Nanobody design against TnpV

The target is the TnpV protein from a Clostridiaceae bacterium.

Target sequence: MKTLFEESDGTYKTQNNYLISDLVLSTETELSLGKYAMIHRAYLEQHKRIVDNNLLASGKLDEYLYEIEQTALVKLKNITKQIAIKQGVTELLKVKDQIQWVRLINNIKNQAEEIIFSELIYK

Starting nanobody, numbered sequentially along the chain rather than by an antibody scheme: DVQLVESGGGLVQAGGSLRVSCAASGRIDDVFNIGWFRQAPGKEREFVAAIEWSLGNTYYADSVKGRFTISRDSAKNTVYLQMNSLKPEDTAVYYCAAEDVFSIAPPSSPGAYDYWGQGTQVTVSS

A model of the two together, with the target as the first chain:
């Protein structure tokens, strides 16, 4: 789980000051989660309660959710590029017809996100 | 919106070192890469280095490999560019830029980056 301890763990604390505020500790935990990790956690709580409880009890929940977020971002990037290639959405199109490019890109974002939800987040 | 603020530029002798910083704020959840570009007078903006915000993978232009190191401090939402063995041709305004996850351009392309800082001047005297 190399990505969990890159820089996110200890450095969101208010200069690591434990003595004055409990709120600093809570805020740092929440700041390590991204959009897709939070949606996936909600799914686990509602539909996969044994999995959620096991991760929480073993202390591995944050590590797991961080990996989910990283996987989602990488897949989203790749899927967006793949769909753009198939639909002929290029940087050249952006120059020639910016309005059409924006419409196609927004549709691609929605498609890519639906795939991520289906394949990763709601599983 | 993502806001980017560069700092740490200055004047340094050839062969010396300098570290520039890029502090990011705002909606950083959607940021995939933060990169450094530079622009010398009369030249086009060129790619220097980039780091994947969540994954930590790094990319360097051939002209700076082995001399420059990009890193991040996610608790401070800051990206650093450590520049060693500086040469007069490294003189430029250094810009920090952020690429969102939905960009389809390569990370070495300025077109991949939607958010830009104001730049910080680095001058390497011979």
């Amino acid at each position: 789980m190399k990505t969990l301890f890159e820089e996110s763990d200890g450095t969101y604390k208010t200069q690591n000051n434990y003595l004055i505020s409990d709120l600093v500790l809570s805020t740092e935990t929440e700041l390590s989660l991204g959009k897709y990790a939070m949606i996936h956690r909600a799914y686990l709580e509602q539909h996969k309660r044994i999995v959620d409880n096991n991760l929480l009890a073993s202390g591995k929940l944050d590590e797991y959710l961080y990996e989910i977020e990283q996987t989602a971002l990488v897949k989203l990037k790749n899927i967006t590029k793949q769909i753009a290639i198939k639909q002929g959405v290029t940087e050249l199109l952006k120059v020639k017809d910016q309005i059409q490019w924006v419409r196609l890109i927004n549709n691609i974002k929605n498609q890519a996100e639906e795939i991520i939800f289906s394949e990763l987040i709601y599983k | 919106d993502v806001q980017l603020v560069e700092s740490g530029g200055g004047l340094v002798q050839a062969g010396g070192s300098l570290r520039v910083s890029c502090a990011a704020s705002g909606r950083i959840d959607d940021v995939f890469n933060i990169g450094w570009f530079r622009q010398a007078p009369g030249k086009e903006r060129e790619f220097v280095a980039a780091i994947e915000w969540s994954l930590g993978n790094t990319y360097y232009a051939d002209s700076v490999k082995g001399r420059f190191t990009i890193s991040r401090d996610s608790a401070k939402n800051t990206v650093y560019l450590q520049m060693n063995s500086l040469k007069p041709e490294d003189t430029a305004v250094y810009y920090c830029a952020a690429e969102d996850v939905f960009s389809i351009a390569p990370p070495s392309s300025p077109g991949a980056y939607d958010y830009w800082g104001q730049g910080t001047q680095v001058t390497v005297s011979s």

All structures and effects of sequence changes described here are inferred from computational predictions, and none is measured.

The first trial makes the edit E99R in CDR3 of the starting nanobody, which serves as the initial reference. The variant's predicted grip on the target is looser than before. The edit reverses a charge, replacing an acidic side chain with a longer, basic one. Neither version is placed reliably on the target, so there are no trustworthy contacts to explain the difference. The starting design remains the reference.

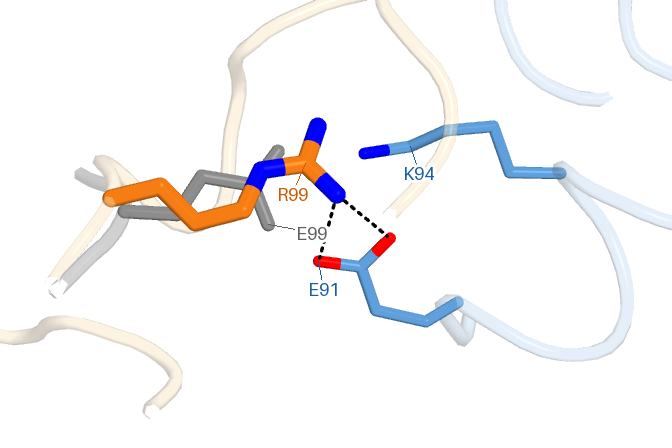
E99R near target Glu91 and Lys94, with the old binder laid onto the new pose and, as in all close-ups, the old side chain gray, the new one orange and target residues blue. These views use one predicted model apiece and draw its polar contacts as dashes; some don't hold up in repeat predictions, and the text doesn't count them.

The second trial pairs D29S in CDR1 with S54G in CDR2. Grafting D29S/S54G onto the reference improves its predicted grip, and the nanobody now takes up a defined position on the target. Binder Ser29 grazes target Gly34, Lys35, Glu69 and Leu73, while binder Gly54 forms a backbone hydrogen bond with target Tyr66. Removing the aspartate may relieve repulsion from target Glu69, and glycine may let CDR2 bend or approach in a way that serine hinders. Because the edits arrive together, the gain cannot be assigned to either. Both are carried forward in the new reference.

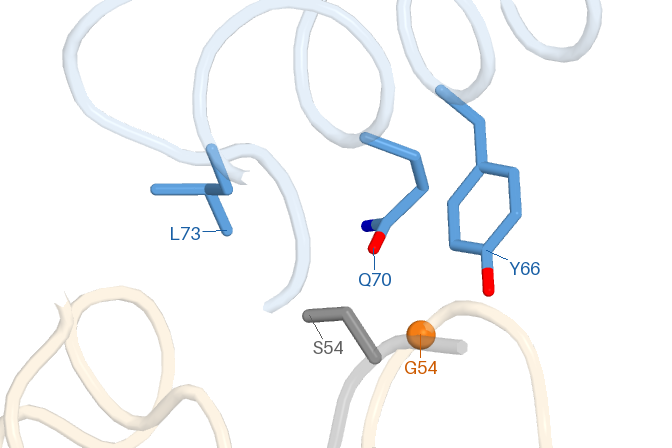
S54G with target Tyr66, Gln70 and Leu73.

The third trial is I104L, in CDR3. Predicted engagement of the target wanes sharply. In the reference, binder Ile104 rests against a hydrophobic patch made of target Ala84, Val89 and Ile105; with leucine, the complex no longer has a dependable arrangement. The two side chains have the same size and similar hydrophobicity, but isoleucine branches next to the backbone and leucine one carbon farther out. This suggests that the patch, or the loop presenting the residue, is sensitive to shape. Ile104 stays.

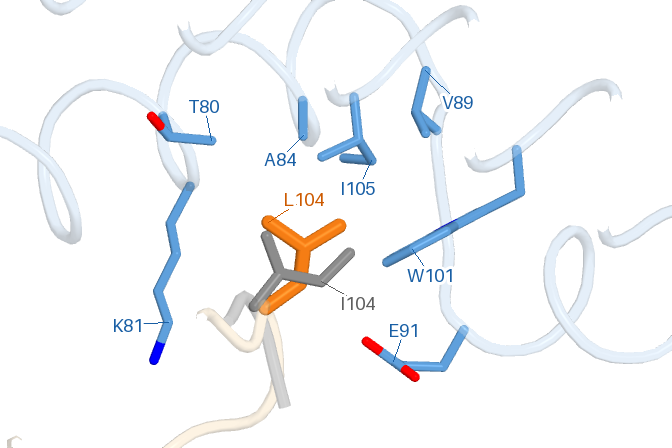
I104L among target residues including Thr80, Ala84, Val89 and Ile105.

The fourth trial tests D30G in CDR1, and the computed call is better. Neither binder Asp30 nor the glycine replacing it keeps a steady contact with the target, so the contacts do not account for the gain. An indirect effect is plausible, since the edit removes a negative charge and gives the loop's backbone more freedom. D30G joins the reference.

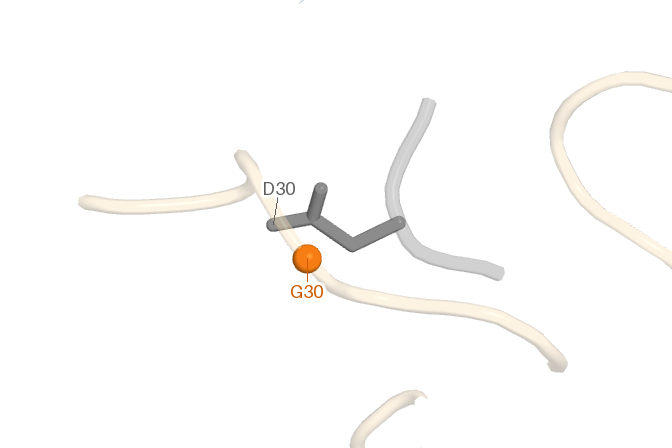
D30G, with no target residue close enough to be drawn.

The fifth trial combines two CDR3 edits, E99G/P107R. The predicted affinity they confer trails that of the reference by a wide margin, and the binding mode becomes uncertain. In the reference, binder Glu99 forms a salt bridge with target Lys77, which glycine cannot make. Binder Pro107 has no lasting contact with the target, but its ring restricts the backbone and may help shape the loop. Either the missing charge pair or a disturbed loop could be responsible, and this trial cannot separate them. Neither edit is kept.

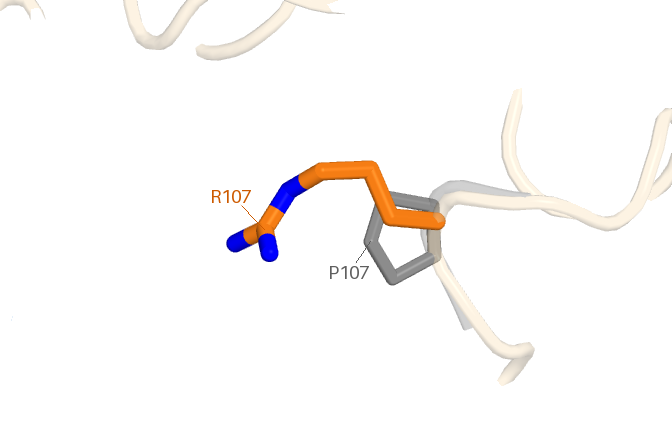
P107R, with the variant laid onto the earlier design's pose and no target residue close enough to be drawn.

The sixth trial joins I28L in CDR1 to A105P in CDR3. Predicted binding affinity following I28L/A105P turns out higher. Binder position 28 makes no consistent contact as either isoleucine or leucine. Binder Pro105 lies against target Glu91, as the alanine did, and its neighbor Ile104 loses its contact with target Val89. The contacts therefore offer no clear reason for the improvement. Proline may steady CDR3 in a shape suited to the target, although the CDR1 edit could equally contribute. The reference takes on both.

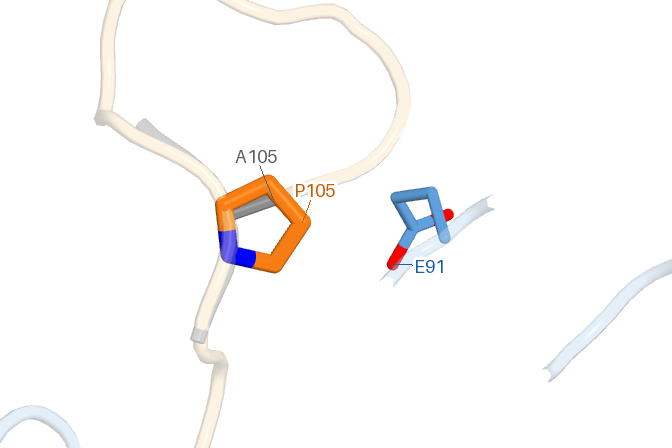
A105P beside target Glu91.

The seventh trial is G54H/P106L, with one edit in CDR2 and one in CDR3. The variant's modelled grip is far looser than before, and it cannot be positioned on the target with confidence. In the reference, binder Gly54 makes its backbone hydrogen bond with target Tyr66, and binder Pro106 only brushes target Lys81. Histidine puts a bulky ring where there was no side chain, while leucine removes a backbone restraint from CDR3. Crowding at one site and loosening at the other are both possible causes. The pair is dropped.

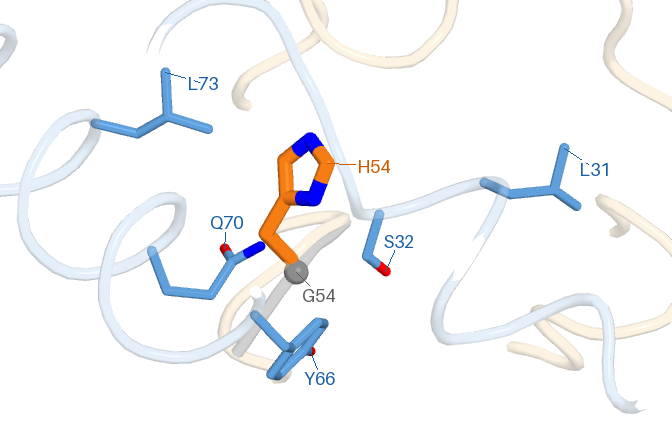
G54H near target Tyr66, Gln70 and Leu73, with the variant laid onto the earlier design's pose.

The eighth trial makes the CDR1 edit F32V. Introducing it into the reference greatly loosens the predicted grip. The ring of binder Phe32 lies across target Leu73, Val74 and Lys77, a stretch of helix offering nonpolar surface that includes the hydrocarbon stem of the lysine. The valine variant has no reliable placement. Valine is hydrophobic too, but it is probably too short to cover that surface, so reach and area seem to matter here. Phe32 is retained.

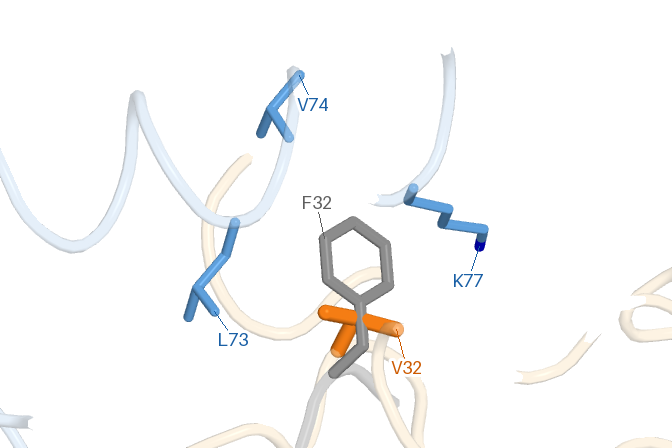
F32V with target Leu73, Val74 and Lys77.

The ninth trial is G111R, in CDR3. Computed engagement of the target persists essentially unchanged. Binder Gly111 has no stable contact, whereas the arginine reaches target Glu91, leans against it and forms a salt bridge, and the nanobody shifts its position. The new charge pair brings no net benefit, perhaps because an exposed salt bridge barely repays the cost of shedding water and fixing a flexible side chain, or because the shift offsets it. The reference keeps Gly111.

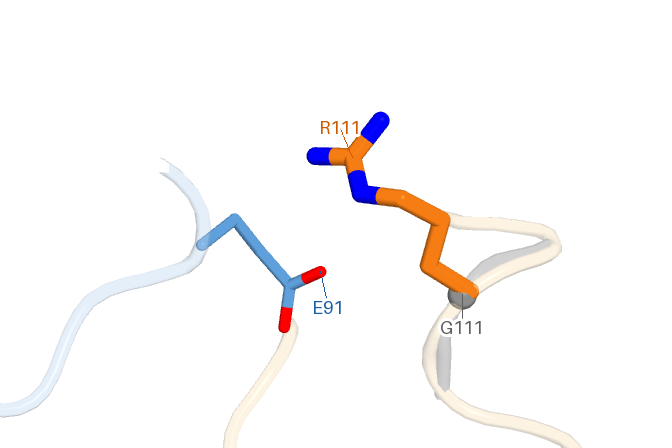
G111R and target Glu91, with the old binder laid onto the new pose.

The tenth trial tests F102Y in CDR3, and the predicted call is much worse. Binder Phe102 nestles against target Leu76, Lys109 and Glu113. Tyrosine keeps the contacts with Leu76 and Lys109, loses Glu113, and adds contact with target Thr80 and a hydrogen bond to target Tyr36. The nanobody also moves, and binder Val101 loses its backbone hydrogen bond with target Lys77. A likely reading is that the site accommodates the extra hydroxyl only by displacing the loop, at a cost greater than the new bond returns. The edit is not adopted.

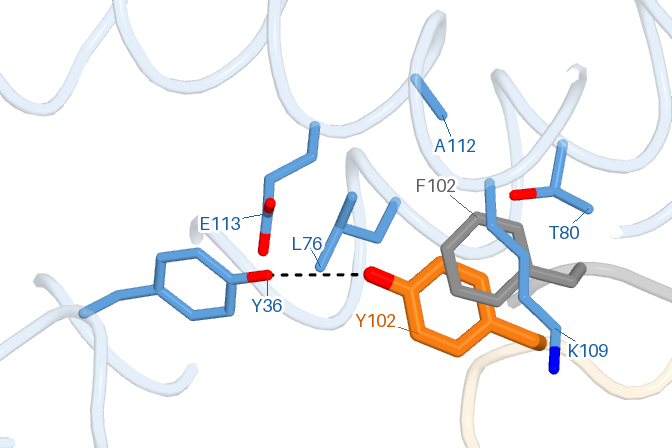
F102Y among target Tyr36, Leu76, Thr80, Lys109, Ala112 and Glu113.

The eleventh trial, G54S, restores the starting residue at this CDR2 position. Its predicted affinity trails that of the reference. Binder Ser54 still makes the backbone hydrogen bond with target Tyr66, but the binding position shifts and binder Val101 picks up contact with target Leu76. Since the bond survives, the preference for glycine probably reflects its small size or backbone freedom. This isolated reversal also supports the idea that S54G contributed in the second trial. Gly54 stays.

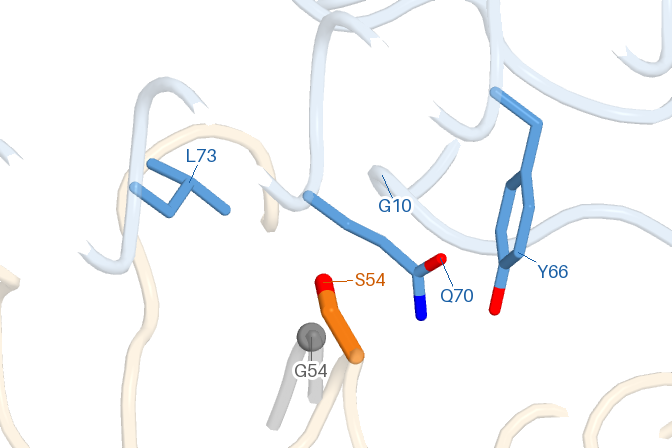
G54S with target Tyr66, Gln70 and Leu73.

The twelfth trial is E99Q, in CDR3. Modelled binding affinity following this edit turns out far lower, and no well-defined complex emerges. Glutamine has nearly the size and shape of glutamate and can form hydrogen bonds, but it lacks the negative charge that pairs binder Glu99 with target Lys77. The charge itself therefore appears important, which fits the poorer predictions for the arginine and glycine variants at this position. Glu99 is kept.

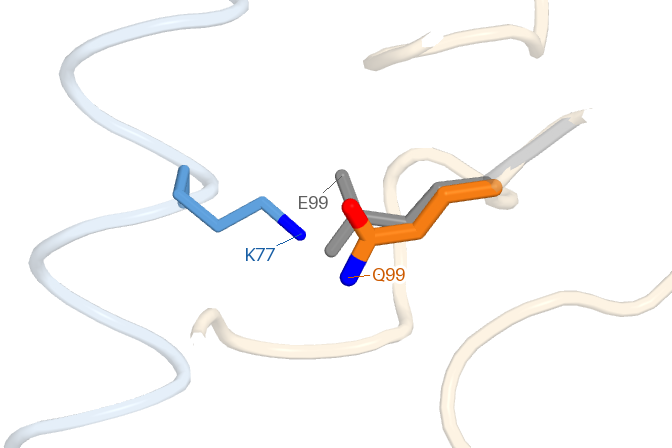
E99Q beside target Lys77, with the variant laid onto the earlier design's pose.

The thirteenth trial makes the CDR3 edit F102Q. The variant's predicted grip is much looser than before. In place of the ring that binder Phe102 sets against target Leu76, Lys109 and Glu113, it offers a flexible polar side chain, and its placement becomes unreliable. Together with the tyrosine result, this suggests that the site favors a flat, wholly nonpolar group. Although two of the surrounding target residues are charged, their hydrocarbon stems may be what the ring uses. The reference is unchanged.

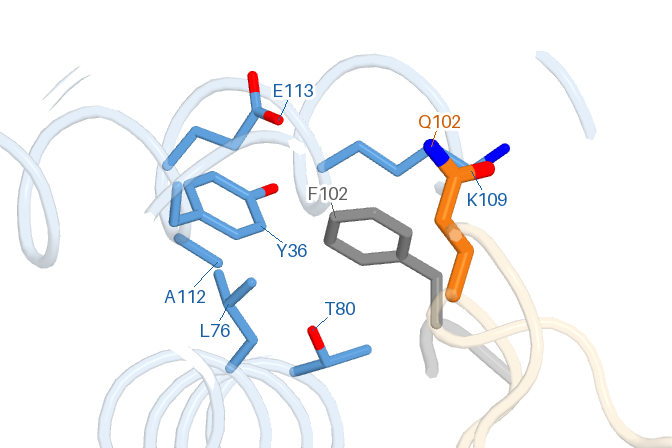
F102Q near target Leu76, Lys109 and Glu113, with the variant laid onto the earlier design's pose.

The fourteenth trial is R27G, in CDR1. Grafting it onto the reference improves the predicted grip. Binder position 27 has no persistent contact before or after, but over in CDR3, binder Ile104 gains contact with target Thr80. Removing a long, charged side chain may allow the nanobody to settle a little differently, though the contacts do not show how the effect would travel between loops. R27G is carried forward.

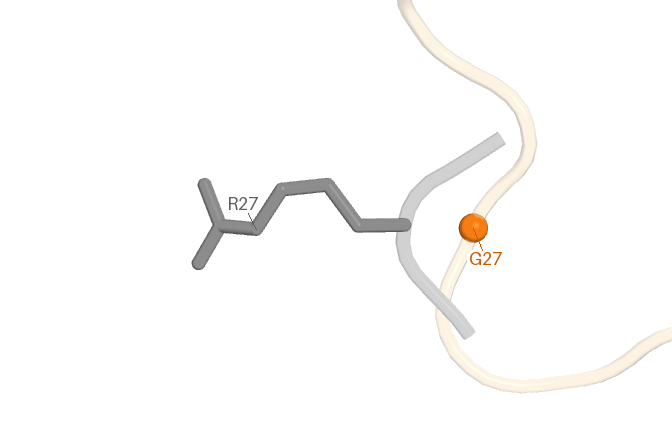
R27G, with no target residue close enough to be drawn.

The fifteenth trial tests L55Y in CDR2. Predicted engagement of the target wanes. Binder Leu55 sits against target Gln70; tyrosine keeps that contact, extends to target Val74 and forms a hydrogen bond with target Glu67. The added contacts do not explain the decline, though the larger ring may fit awkwardly or its polar tip may be costly to strip of water. Leu55 stays.

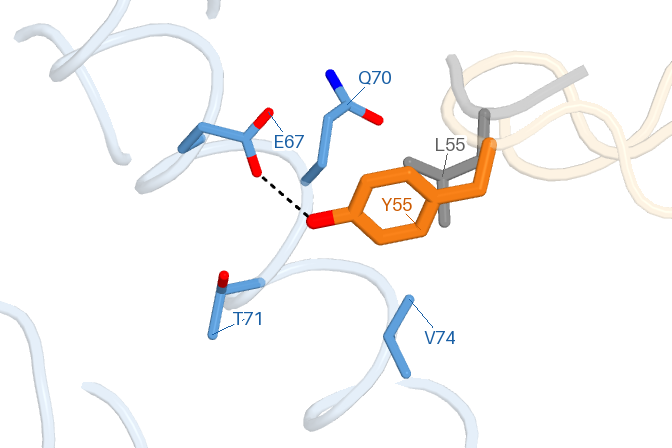
L55Y with target Glu67, Gln70, Thr71 and Val74.

The best design overall is the reference from the fourteenth trial, carrying R27G/I28L/D29S/D30G/S54G/A105P. It is predicted to bind far better than the starting nanobody, and its interface is modelled with confidence.

Final sequence: DVQLVESGGGLVQAGGSLRVSCAASGGLSGVFNIGWFRQAPGKEREFVAAIEWGLGNTYYADSVKGRFTISRDSAKNTVYLQMNSLKPEDTAVYYCAAEDVFSIPPPSSPGAYDYWGQGTQVTVSS

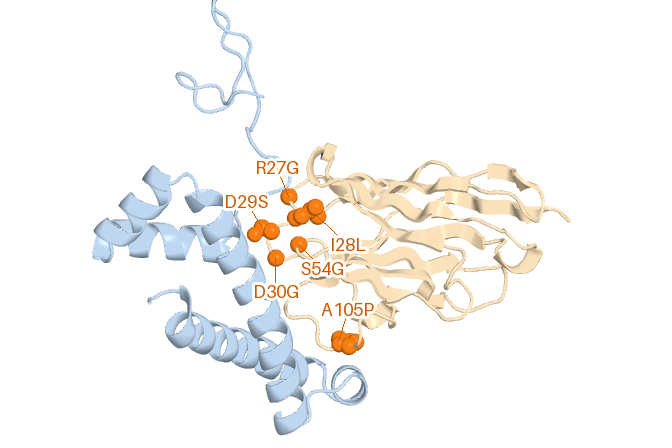
The whole final complex, with the target pale blue, the binder pale orange and side chains that differ from the start shown as orange spheres.

The predictions favor a binder organized around target Lys77 and the helical surface beside it. That lysine forms a salt bridge with binder Glu99 and hydrogen bonds with the backbone of binder Asp100, Val101 and Ser103, so position 99 calls for a negative charge. Closely fitted nonpolar side chains surround it: binder Phe32 on target Leu73, Val74 and Lys77; binder Val101 on target Leu73 and Lys77; binder Phe102 on target Leu76, Lys109 and Glu113; and binder Ile104 on target Thr80, Ala84 and Ile105. In CDR2, the predictions prefer glycine at 54, bonded to target Tyr66, and leucine at 55 against target Gln70. They also favor glycine at binder positions 27 and 30, away from direct contact, and accommodate binder Pro105 against target Glu91, although that edit is never tested alone.

The changes to avoid, according to these predictions, are removing the charge at binder position 99, shrinking Phe32, adding polarity at 102, moving the branch point of Ile104 and enlarging 54 or 55. An extra hydrogen bond or salt bridge is not enough to justify an edit, as those gained at binder positions 55, 102 and 111 bring no predicted improvement.